Engineer: The target is the DEK C-terminal domain-containing protein from Trichonephila, possibly just one domain of it: MYKNALKEDLIRVVEDLDGTVESTDTIAKLKTKIEKSSTFESDPDFVKTLIQNCIDERVSRNEREATLEKQKVELA

The starting antibody Fv, numbered sequentially along each chain, is: VH: EVQLVESGGGLVQPGGSLRLSCAASGFTFSSYWMVWVRQAPGKGLEWVAFILGKTGYAYYADTMKGRFTISRDNSKNTLYLQMNSLRAEDTAVYYCTRHNFSTQIWDVWGQGTLVTVSS VL: DIQMTQSPSSLSASVGDRVTITCSASSSVSDVYWYQQKPGKSPKPWIYRTSNLESGVPSRFSGSGSGTDFTLTISSLQPEDFATYYCQHHKLLSTTFGQGTKVEIK

The predicted pose of the binder on its target:
Amino acid sequence: MYKNALKEDLIRVVEDLDGTVESTDTIAKLKTKIEKSSTFESDPDFVKTLIQNCIDERVSRNEREATLEKQKVELA
Amino acid sequence: EVQLVESGGGLVQPGGSLRLSCAASGFTFSSYWMVWVRQAPGKGLEWVAFILGKTGYAYYADTMKGRFTISRDNSKNTLYLQMNSLRAEDTAVYYCTRHNFSTQIWDVWGQGTLVTVSS
Amino acid sequence: DIQMTQSPSSLSASVGDRVTITCSASSSVSDVYWYQQKPGKSPKPWIYRTSNLESGVPSRFSGSGSGTDFTLTISSLQPEDFATYYCQHHKLLSTTFGQGTKVEIK
Repeated sequence: MYKNALKEDLIRVVEDLDGTVESTDTIAKLKTKIEKSSTFESDPDFVKTLIQNCIDERVSRNEREATLEKQKVELA
Repeated sequence: EVQLVESGGGLVQPGGSLRLSCAASGFTFSSYWMVWVRQAPGKGLEWVAFILGKTGYAYYADTMKGRFTISRDNSKNTLYLQMNSLRAEDTAVYYCTRHNFSTQIWDVWGQGTLVTVSS
Repeated sequence: DIQMTQSPSSLSASVGDRVTITCSASSSVSDVYWYQQKPGKSPKPWIYRTSNLESGVPSRFSGSGSGTDFTLTISSLQPEDFATYYCQHHKLLSTTFGQGTKVEIK
């Protein structure tokens, strides 16, 4: 479920599951908040999808930023 | 108290566009998933789309994909449904509703706004 | 997609009758959710997670079931129970409603 997840992904997931994120929350605490959510109890497959969506969006954003930076260097 | 009020319905021609609004009050809007459900005259309930509170990820019924866009403005406590390429079968009362995290049921409903698509 | 089929589509019953409405899913679901709707009104949340009554729902209502077959039962029908009842399956990415069951006075 958490393969390739970063802390920023878990924060986004907790916030969408009606969780409160504290600045001091560890990755372990964030996973606990996800797994104890009512949404996870009722529809764990949706939560898995939400985690993957957050990971995929982050990876896609990073790839776009890297491509734009390479293009800027090539045009200089 | 907790209240949802839909607006923006009306008469529109086939192929036209319309934007529905849902004004929310009495709760922390940005913390809740919001949902559009429609009901054709004399027919049952049909889920249209829902949108997450923080990330804003949107999920659509298969029959709605590509024509309808759900969005929200958390600073205005308002949910939207942009409807394009409207067809006669889109004629319905459109409800906004709120997802309850504890129970997973849609617990608060607006009064609905009627969209009529007719030549 | 999971299809939800309610049975019957409508029924006519007298005050005091025991009424049972069924909701059948095309494949297994974890839970169903029930809504009550009266003519000209918005739906009301009624039963969540198959068997739990929403606040203010009378105890004559009950919900049960698992897998593909779920029921809403009214033990002794009252005048205020005449409405259409909708079941909804639990999976968020493929959320669908049953077609509804209209309960009318005989």

Analyst: Every structure and binding outcome here comes from computation, with nothing measured.

Engineer: What does VH Leu52Phe do in CDR-H2?

Analyst: It is predicted to diminish binding sharply. In the starting design, our reference, Leu52 rests against target Asp16, Phe46 and Leu50. The mutant has no reliable bound structure. Phenylalanine is still hydrophobic, but its rigid ring may be too large for this space.

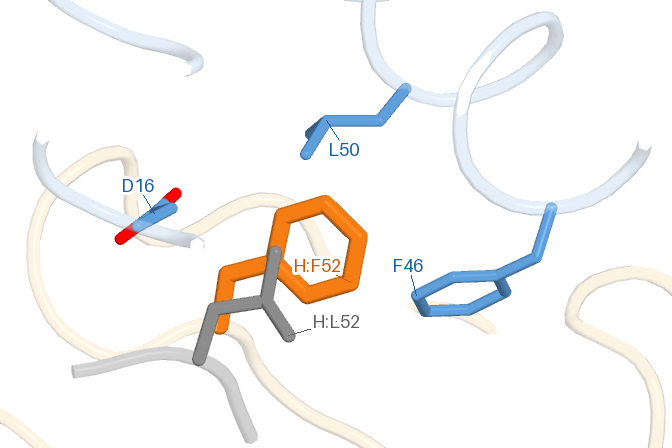
VH Leu52Phe beside target Asp16, Phe46 and Leu50, with the old side chain gray, the new one orange and target residues blue. Dashes in these pictures mark polar contacts in a single prediction; a bond that most other predictions lack is treated as absent in the text.

Engineer: How about VH Ser31Val in CDR-H1 with VL His90Asn in CDR-L3?

Analyst: The modelled interface deteriorates severely, leaving no dependable pose. Ser31 only grazes target Asp18, whereas His90 lies against target Ser42 and hydrogen-bonds to its backbone. The shorter asparagine might miss that bond, but the pair doesn't isolate either replacement.

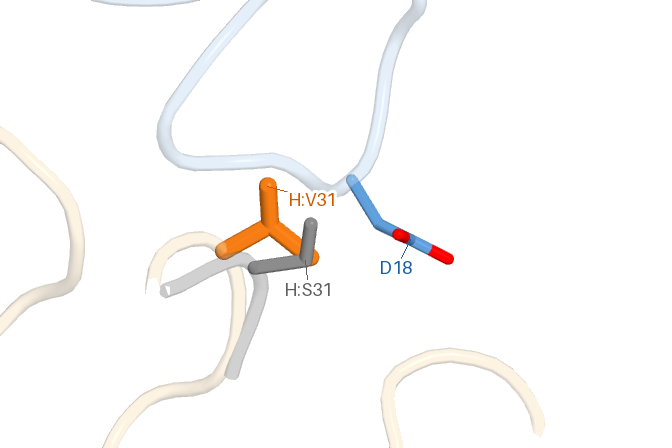
VH Ser31Val near target Asp18, overlaid on the reference pose.

Engineer: And VH Thr55Asp together with VL Leu93Ile?

Analyst: Predicted binding falls steeply, and the docking becomes uncertain. Thr55 contacts target Arg12 and hydrogen-bonds to target Asp16 through both backbone and side chain. Aspartate there could repel Asp16. Isoleucine may also change how CDR-L3 fits target Phe46 and Thr49, which Leu93 covers, so either could contribute.

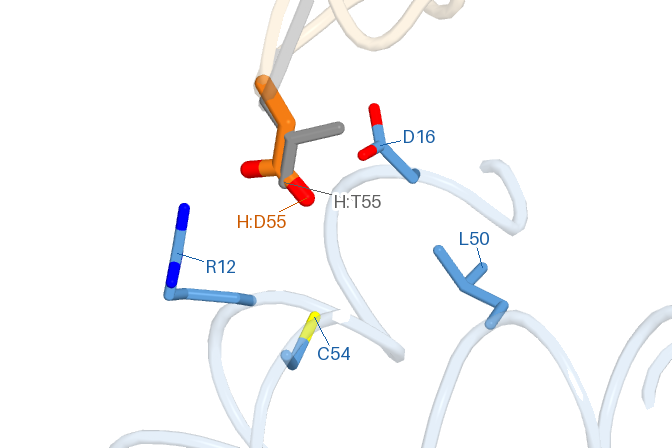
VH Thr55Asp overlaid on the reference pose, with target Arg12, Asp16, Leu50 and Cys54.

Engineer: What happens with VH Lys54Tyr?

Analyst: The modelled interface deteriorates greatly. Lys54 lies along target Glu15 and Asp16, with its backbone bonded to Asp16, while the mutant finds no convincing placement. A flexible, positive side chain plausibly suits this acidic patch better than a neutral ring.

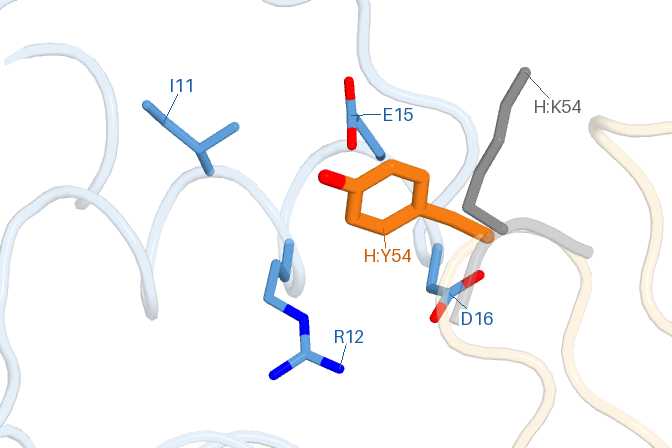
VH Lys54Tyr overlaid on the reference pose, with target Ile11, Arg12, Glu15 and Asp16.

Engineer: Further along that loop, what about VH Tyr59Val?

Analyst: Predicted binding is essentially unchanged. Tyr59 leans on target Phe46 and hydrogen-bonds to target Asn53, whereas valine makes no lasting contact. VH Tyr57 also loses its bond to the Asn53 backbone and its contact with target Cys54. These contacts appear dispensable here, but with no gain the reference keeps tyrosine.

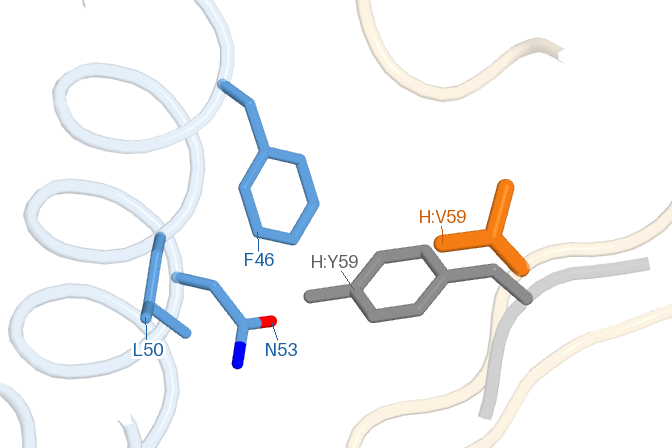
VH Tyr59Val with target Phe46, Leu50 and Asn53.

Engineer: And VH Tyr59Ser?

Analyst: Serine is predicted to diminish binding drastically, and no trustworthy complex emerges. Valine gives up the same tyrosine contacts harmlessly, so their loss doesn't explain this. Perhaps the position needs some hydrophobic bulk or a preference for β-strand structure, both of which tyrosine and valine offer.

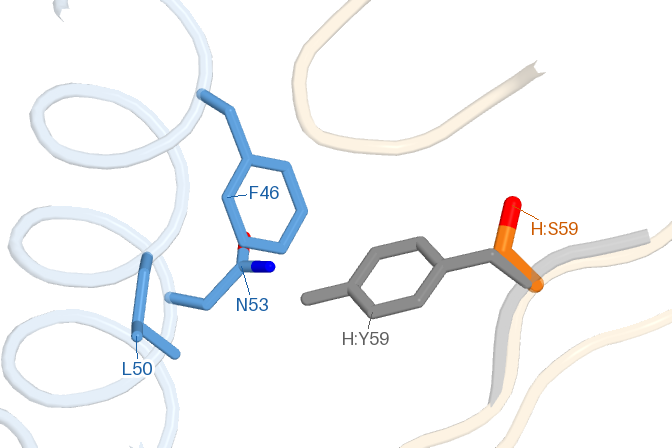
VH Tyr59Ser overlaid on the reference pose, with target Phe46, Leu50 and Asn53.

Engineer: In CDR-H3, what does VH Ser102Lys do?

Analyst: It is predicted to boost binding. Ser102 merely brushes target Ser38, but Lys102 forms a backbone hydrogen bond to it, and VH Trp33 gains packing against target Asp16. Since the new bond uses the backbone, the benefit may come from how the loop sits. This mutant becomes the reference.

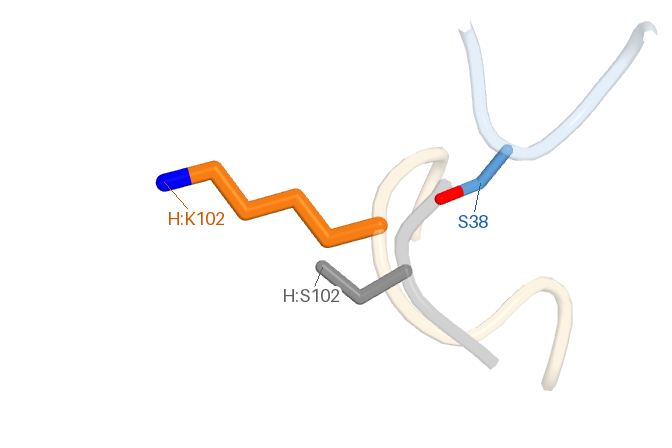
VH Ser102Lys beside target Ser38.

Engineer: How does VL Leu92Asn compare with that?

Analyst: The modelled interface holds about level. Asparagine keeps the backbone bond to target Asp43 and rests on target Asp45 instead of Phe46. VH Tyr57 gains a hydrogen bond to target Glu57, while VH Trp33 loses packing on target Asp16 and Leu17, and VL Lys91 loses its salt bridge to Asp45. The changes may offset one another, and leucine stays.

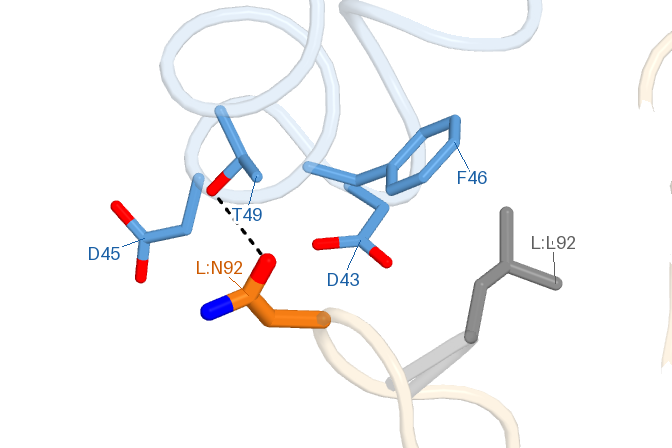
VL Leu92Asn with target Asp43, Asp45, Phe46 and Thr49, the old binder overlaid on the new pose.

Engineer: What about VH Leu52Thr?

Analyst: The modelled interface improves. Threonine only skims target Asp16, Phe46 and Leu50, where leucine packs. VH Tyr57 gains hydrogen bonds to target Arg12 and Glu57, although VH Lys54 loses packing on target Glu15 and Asp16, and VH Phe101 on target Leu17. Given the phenylalanine result, a smaller residue may let the loop settle more comfortably. Thr52 joins Lys102 in the reference.

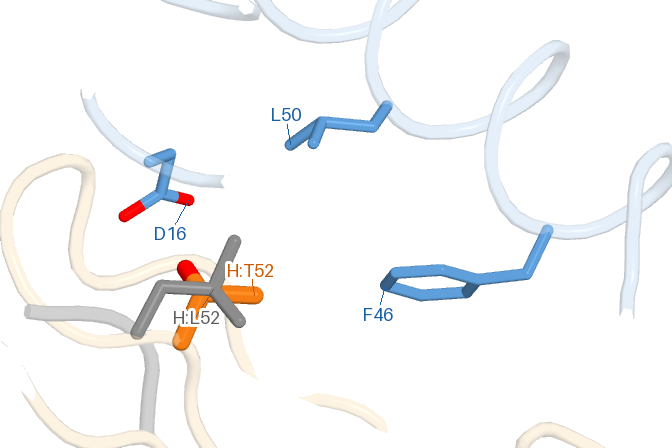
VH Leu52Thr with target Asp16, Phe46 and Leu50.

Engineer: What comes of combining VH Lys54Arg and VH Tyr57Thr?

Analyst: The pair is predicted to diminish binding heavily. Arg54 keeps the backbone bond to target Asp16 and adds contact with target Glu15. Tyr57 spans target Leu50, Asn53, Cys54 and Glu57, bonding to Arg12, Glu57 and the Asn53 backbone, whereas threonine hardly reaches Asn53. Losing that broad cover is a likely cause, though arginine may share the cost.

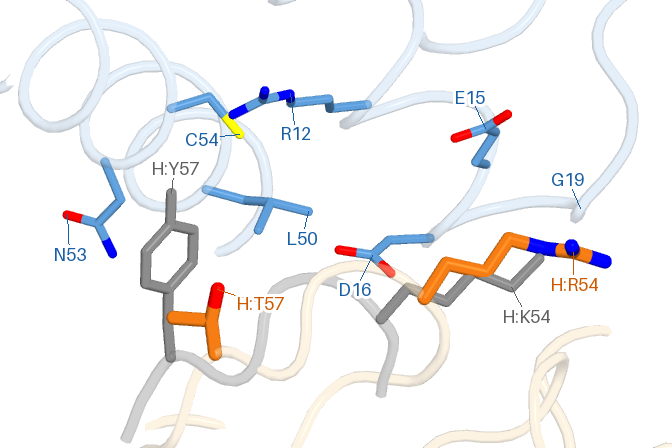
VH Tyr57Thr and Lys54Arg with target residues including Arg12, Glu15, Asp16, Leu50, Asn53 and Cys54.

Engineer: And VH Thr55Glu with VH Gln104Leu?

Analyst: The modelled interface deteriorates badly, with no credible binding arrangement. Glutamate again puts negative charge where Thr55 bonds to target Asp16. In CDR-H3, leucine cannot reproduce Gln104's hydrogen bonds to target Ser38 and Thr39. Either change could account for the result.

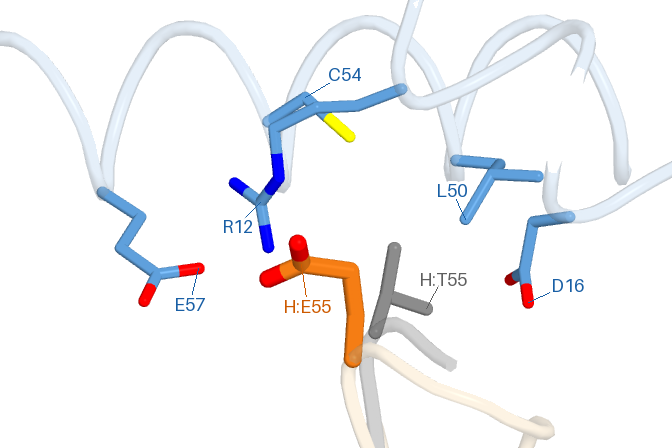
VH Thr55Glu overlaid on the reference pose, with target Arg12, Asp16, Leu50, Cys54 and Glu57.

Engineer: How do VH Tyr57Phe and VH Phe101Leu fare together?

Analyst: They are predicted to boost binding, and both enter the reference. Phe57 gives up tyrosine's hydrogen bonds but still covers target Leu50, Asn53, Cys54 and Glu57. Leu101 touches target Asp18 as phenylalanine does, and VH Lys54 regains contact with target Glu15. The ring's packing seems to matter more than the hydroxyl, but neither replacement can be credited alone.

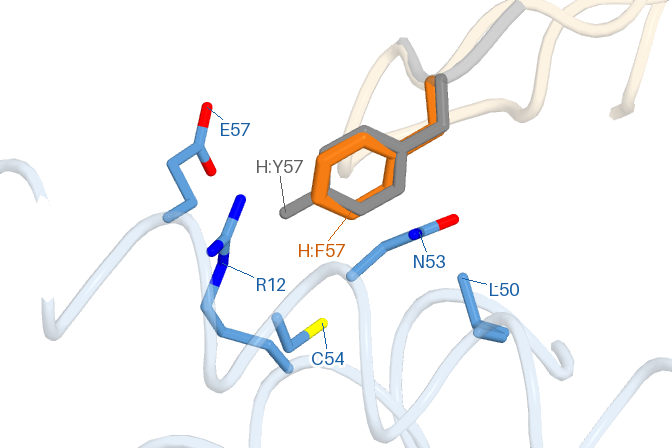
VH Tyr57Phe with target Arg12, Leu50, Asn53, Cys54 and Glu57.

Engineer: What about VH Ser31Lys plus VL Leu93Tyr?

Analyst: Predicted binding declines. Lys31 makes no persistent contact, even with nearby target Asp18. Tyr93 touches and hydrogen-bonds to target Thr49 but loses leucine's contact with target Phe46. The salt bridge from VL Lys91 to target Asp45 also goes, as does VH Lys54's contact with target Glu15. The larger ring may disturb CDR-L3, though the two effects aren't separated.

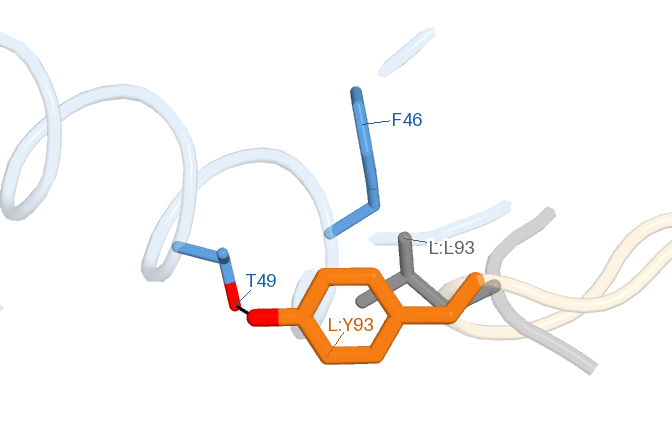
VL Leu93Tyr with target Phe46 and Thr49.

Engineer: And VH Ser31Arg by itself?

Analyst: It makes little difference to predicted binding, so serine stays. Arginine turns a glancing contact with target Asp18 into a salt bridge, while VH Lys54 slips off target Glu15. An exposed charge pair competes with water and restrains a flexible side chain, which may leave little net benefit.

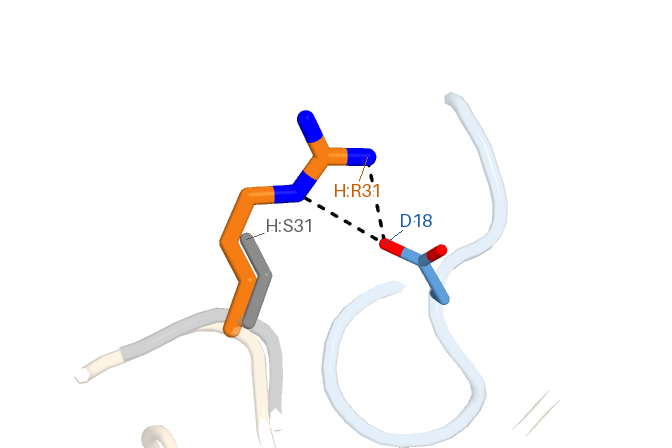
VH Ser31Arg beside target Asp18.

Engineer: What does VH Phe57Lys do?

Analyst: The modelled interface deteriorates. Lysine reaches the same four target residues as phenylalanine and adds a salt bridge to Glu57. VH Thr52 gains packing on target Asp16, but VH Gly53 loses its backbone bond to that residue. A slender, flexible chain probably covers this patch and supports the loop less well than a ring.

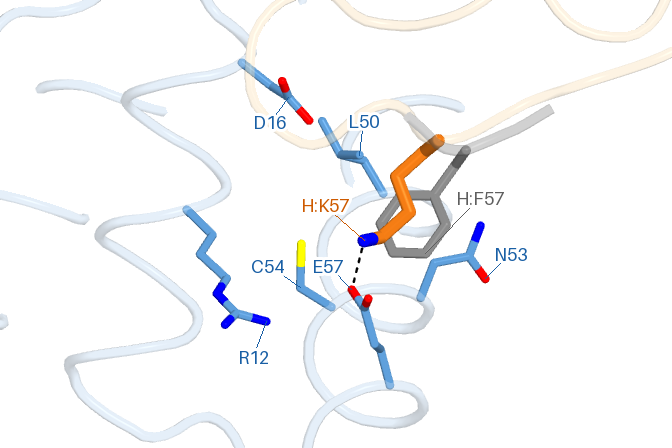
VH Phe57Lys with target Arg12, Asp16, Leu50, Asn53, Cys54 and Glu57.

Engineer: How about VH Lys54Arg with VL Lys91Glu?

Analyst: This combination is predicted to diminish binding. Arg54 keeps the backbone bond to target Asp16 but loses contact with target Glu15, and VH Thr55 loses its own backbone bond to Asp16. Glu91 forfeits the salt bridge to target Asp45 and scarcely touches target Asp43. Repulsion from those aspartates is plausible, but the weakened hold on Asp16 could matter too.

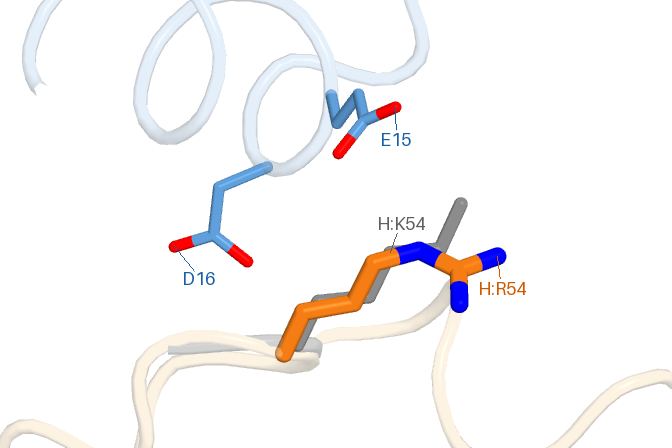
VH Lys54Arg with target Glu15 and Asp16.

Engineer: And VL Leu93Phe?

Analyst: The modelled interface deteriorates here too. Like tyrosine, phenylalanine keeps contact with target Thr49 but leaves target Phe46, and VL Lys91 loses its salt bridge to target Asp45. This single replacement suggests that an aromatic ring fits the position less well than leucine, which stays.

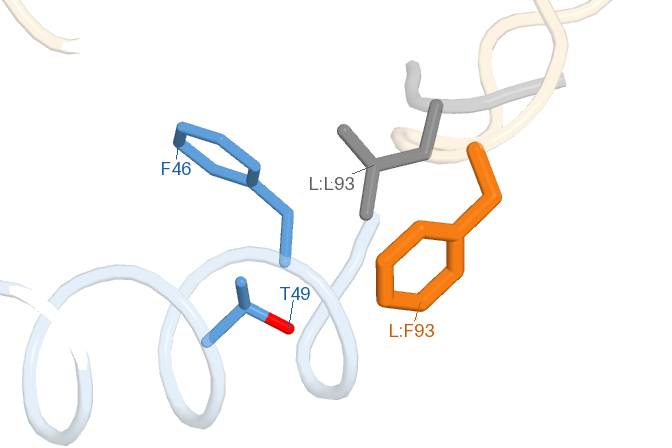
VL Leu93Phe with target Phe46 and Thr49.

Engineer: Which design comes out best overall?

Analyst: The one carrying VH Leu52Thr, Tyr57Phe, Phe101Leu and Ser102Lys, with VL unchanged. Its interface is confidently modelled, and its predicted binding is far better than at the start: VH: EVQLVESGGGLVQPGGSLRLSCAASGFTFSSYWMVWVRQAPGKGLEWVAFITGKTGFAYYADTMKGRFTISRDNSKNTLYLQMNSLRAEDTAVYYCTRHNLKTQIWDVWGQGTLVTVSS VL: DIQMTQSPSSLSASVGDRVTITCSASSSVSDVYWYQQKPGKSPKPWIYRTSNLESGVPSRFSGSGSGTDFTLTISSLQPEDFATYYCQHHKLLSTTFGQGTKVEIK

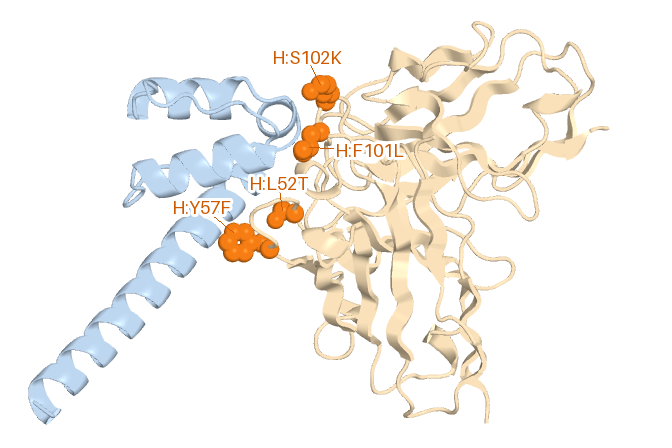
The whole final complex, with the target pale blue, the binder pale orange and side chains that differ from the start as orange spheres.

Engineer: So what does this target want from a binder?

Analyst: The predictions favor a close hold on target Asp16 by VH Trp33 and VH residues 52 to 55. That means a small residue at VH 52, where threonine also hydrogen-bonds to Asp16 in the final model, followed by glycine, lysine and threonine. Target Phe46 is surrounded by VH Trp33, Phe50 and Tyr59 and VL Leu92 and Leu93. VH 57 does best with an aromatic ring across target Leu50, Asn53, Cys54 and Glu57, while VH 59 accepts tyrosine or valine.

The favored design also has polar contacts from VH Lys102 and Gln104 to target Ser38, from Gln104 to Thr39, and from VL His90, Lys91 and Leu92 to target Ser42, Asp45 and Asp43, respectively.

The predictions argue against aromatic rings at VH 52, VH 54 and VL 93, and against serine at VH 59. Acidic residues at VH 55 and VL 91 look risky, although they appear only in paired replacements. An added salt bridge is no guarantee, as neither Arg31 nor Lys57 in VH improves predicted binding.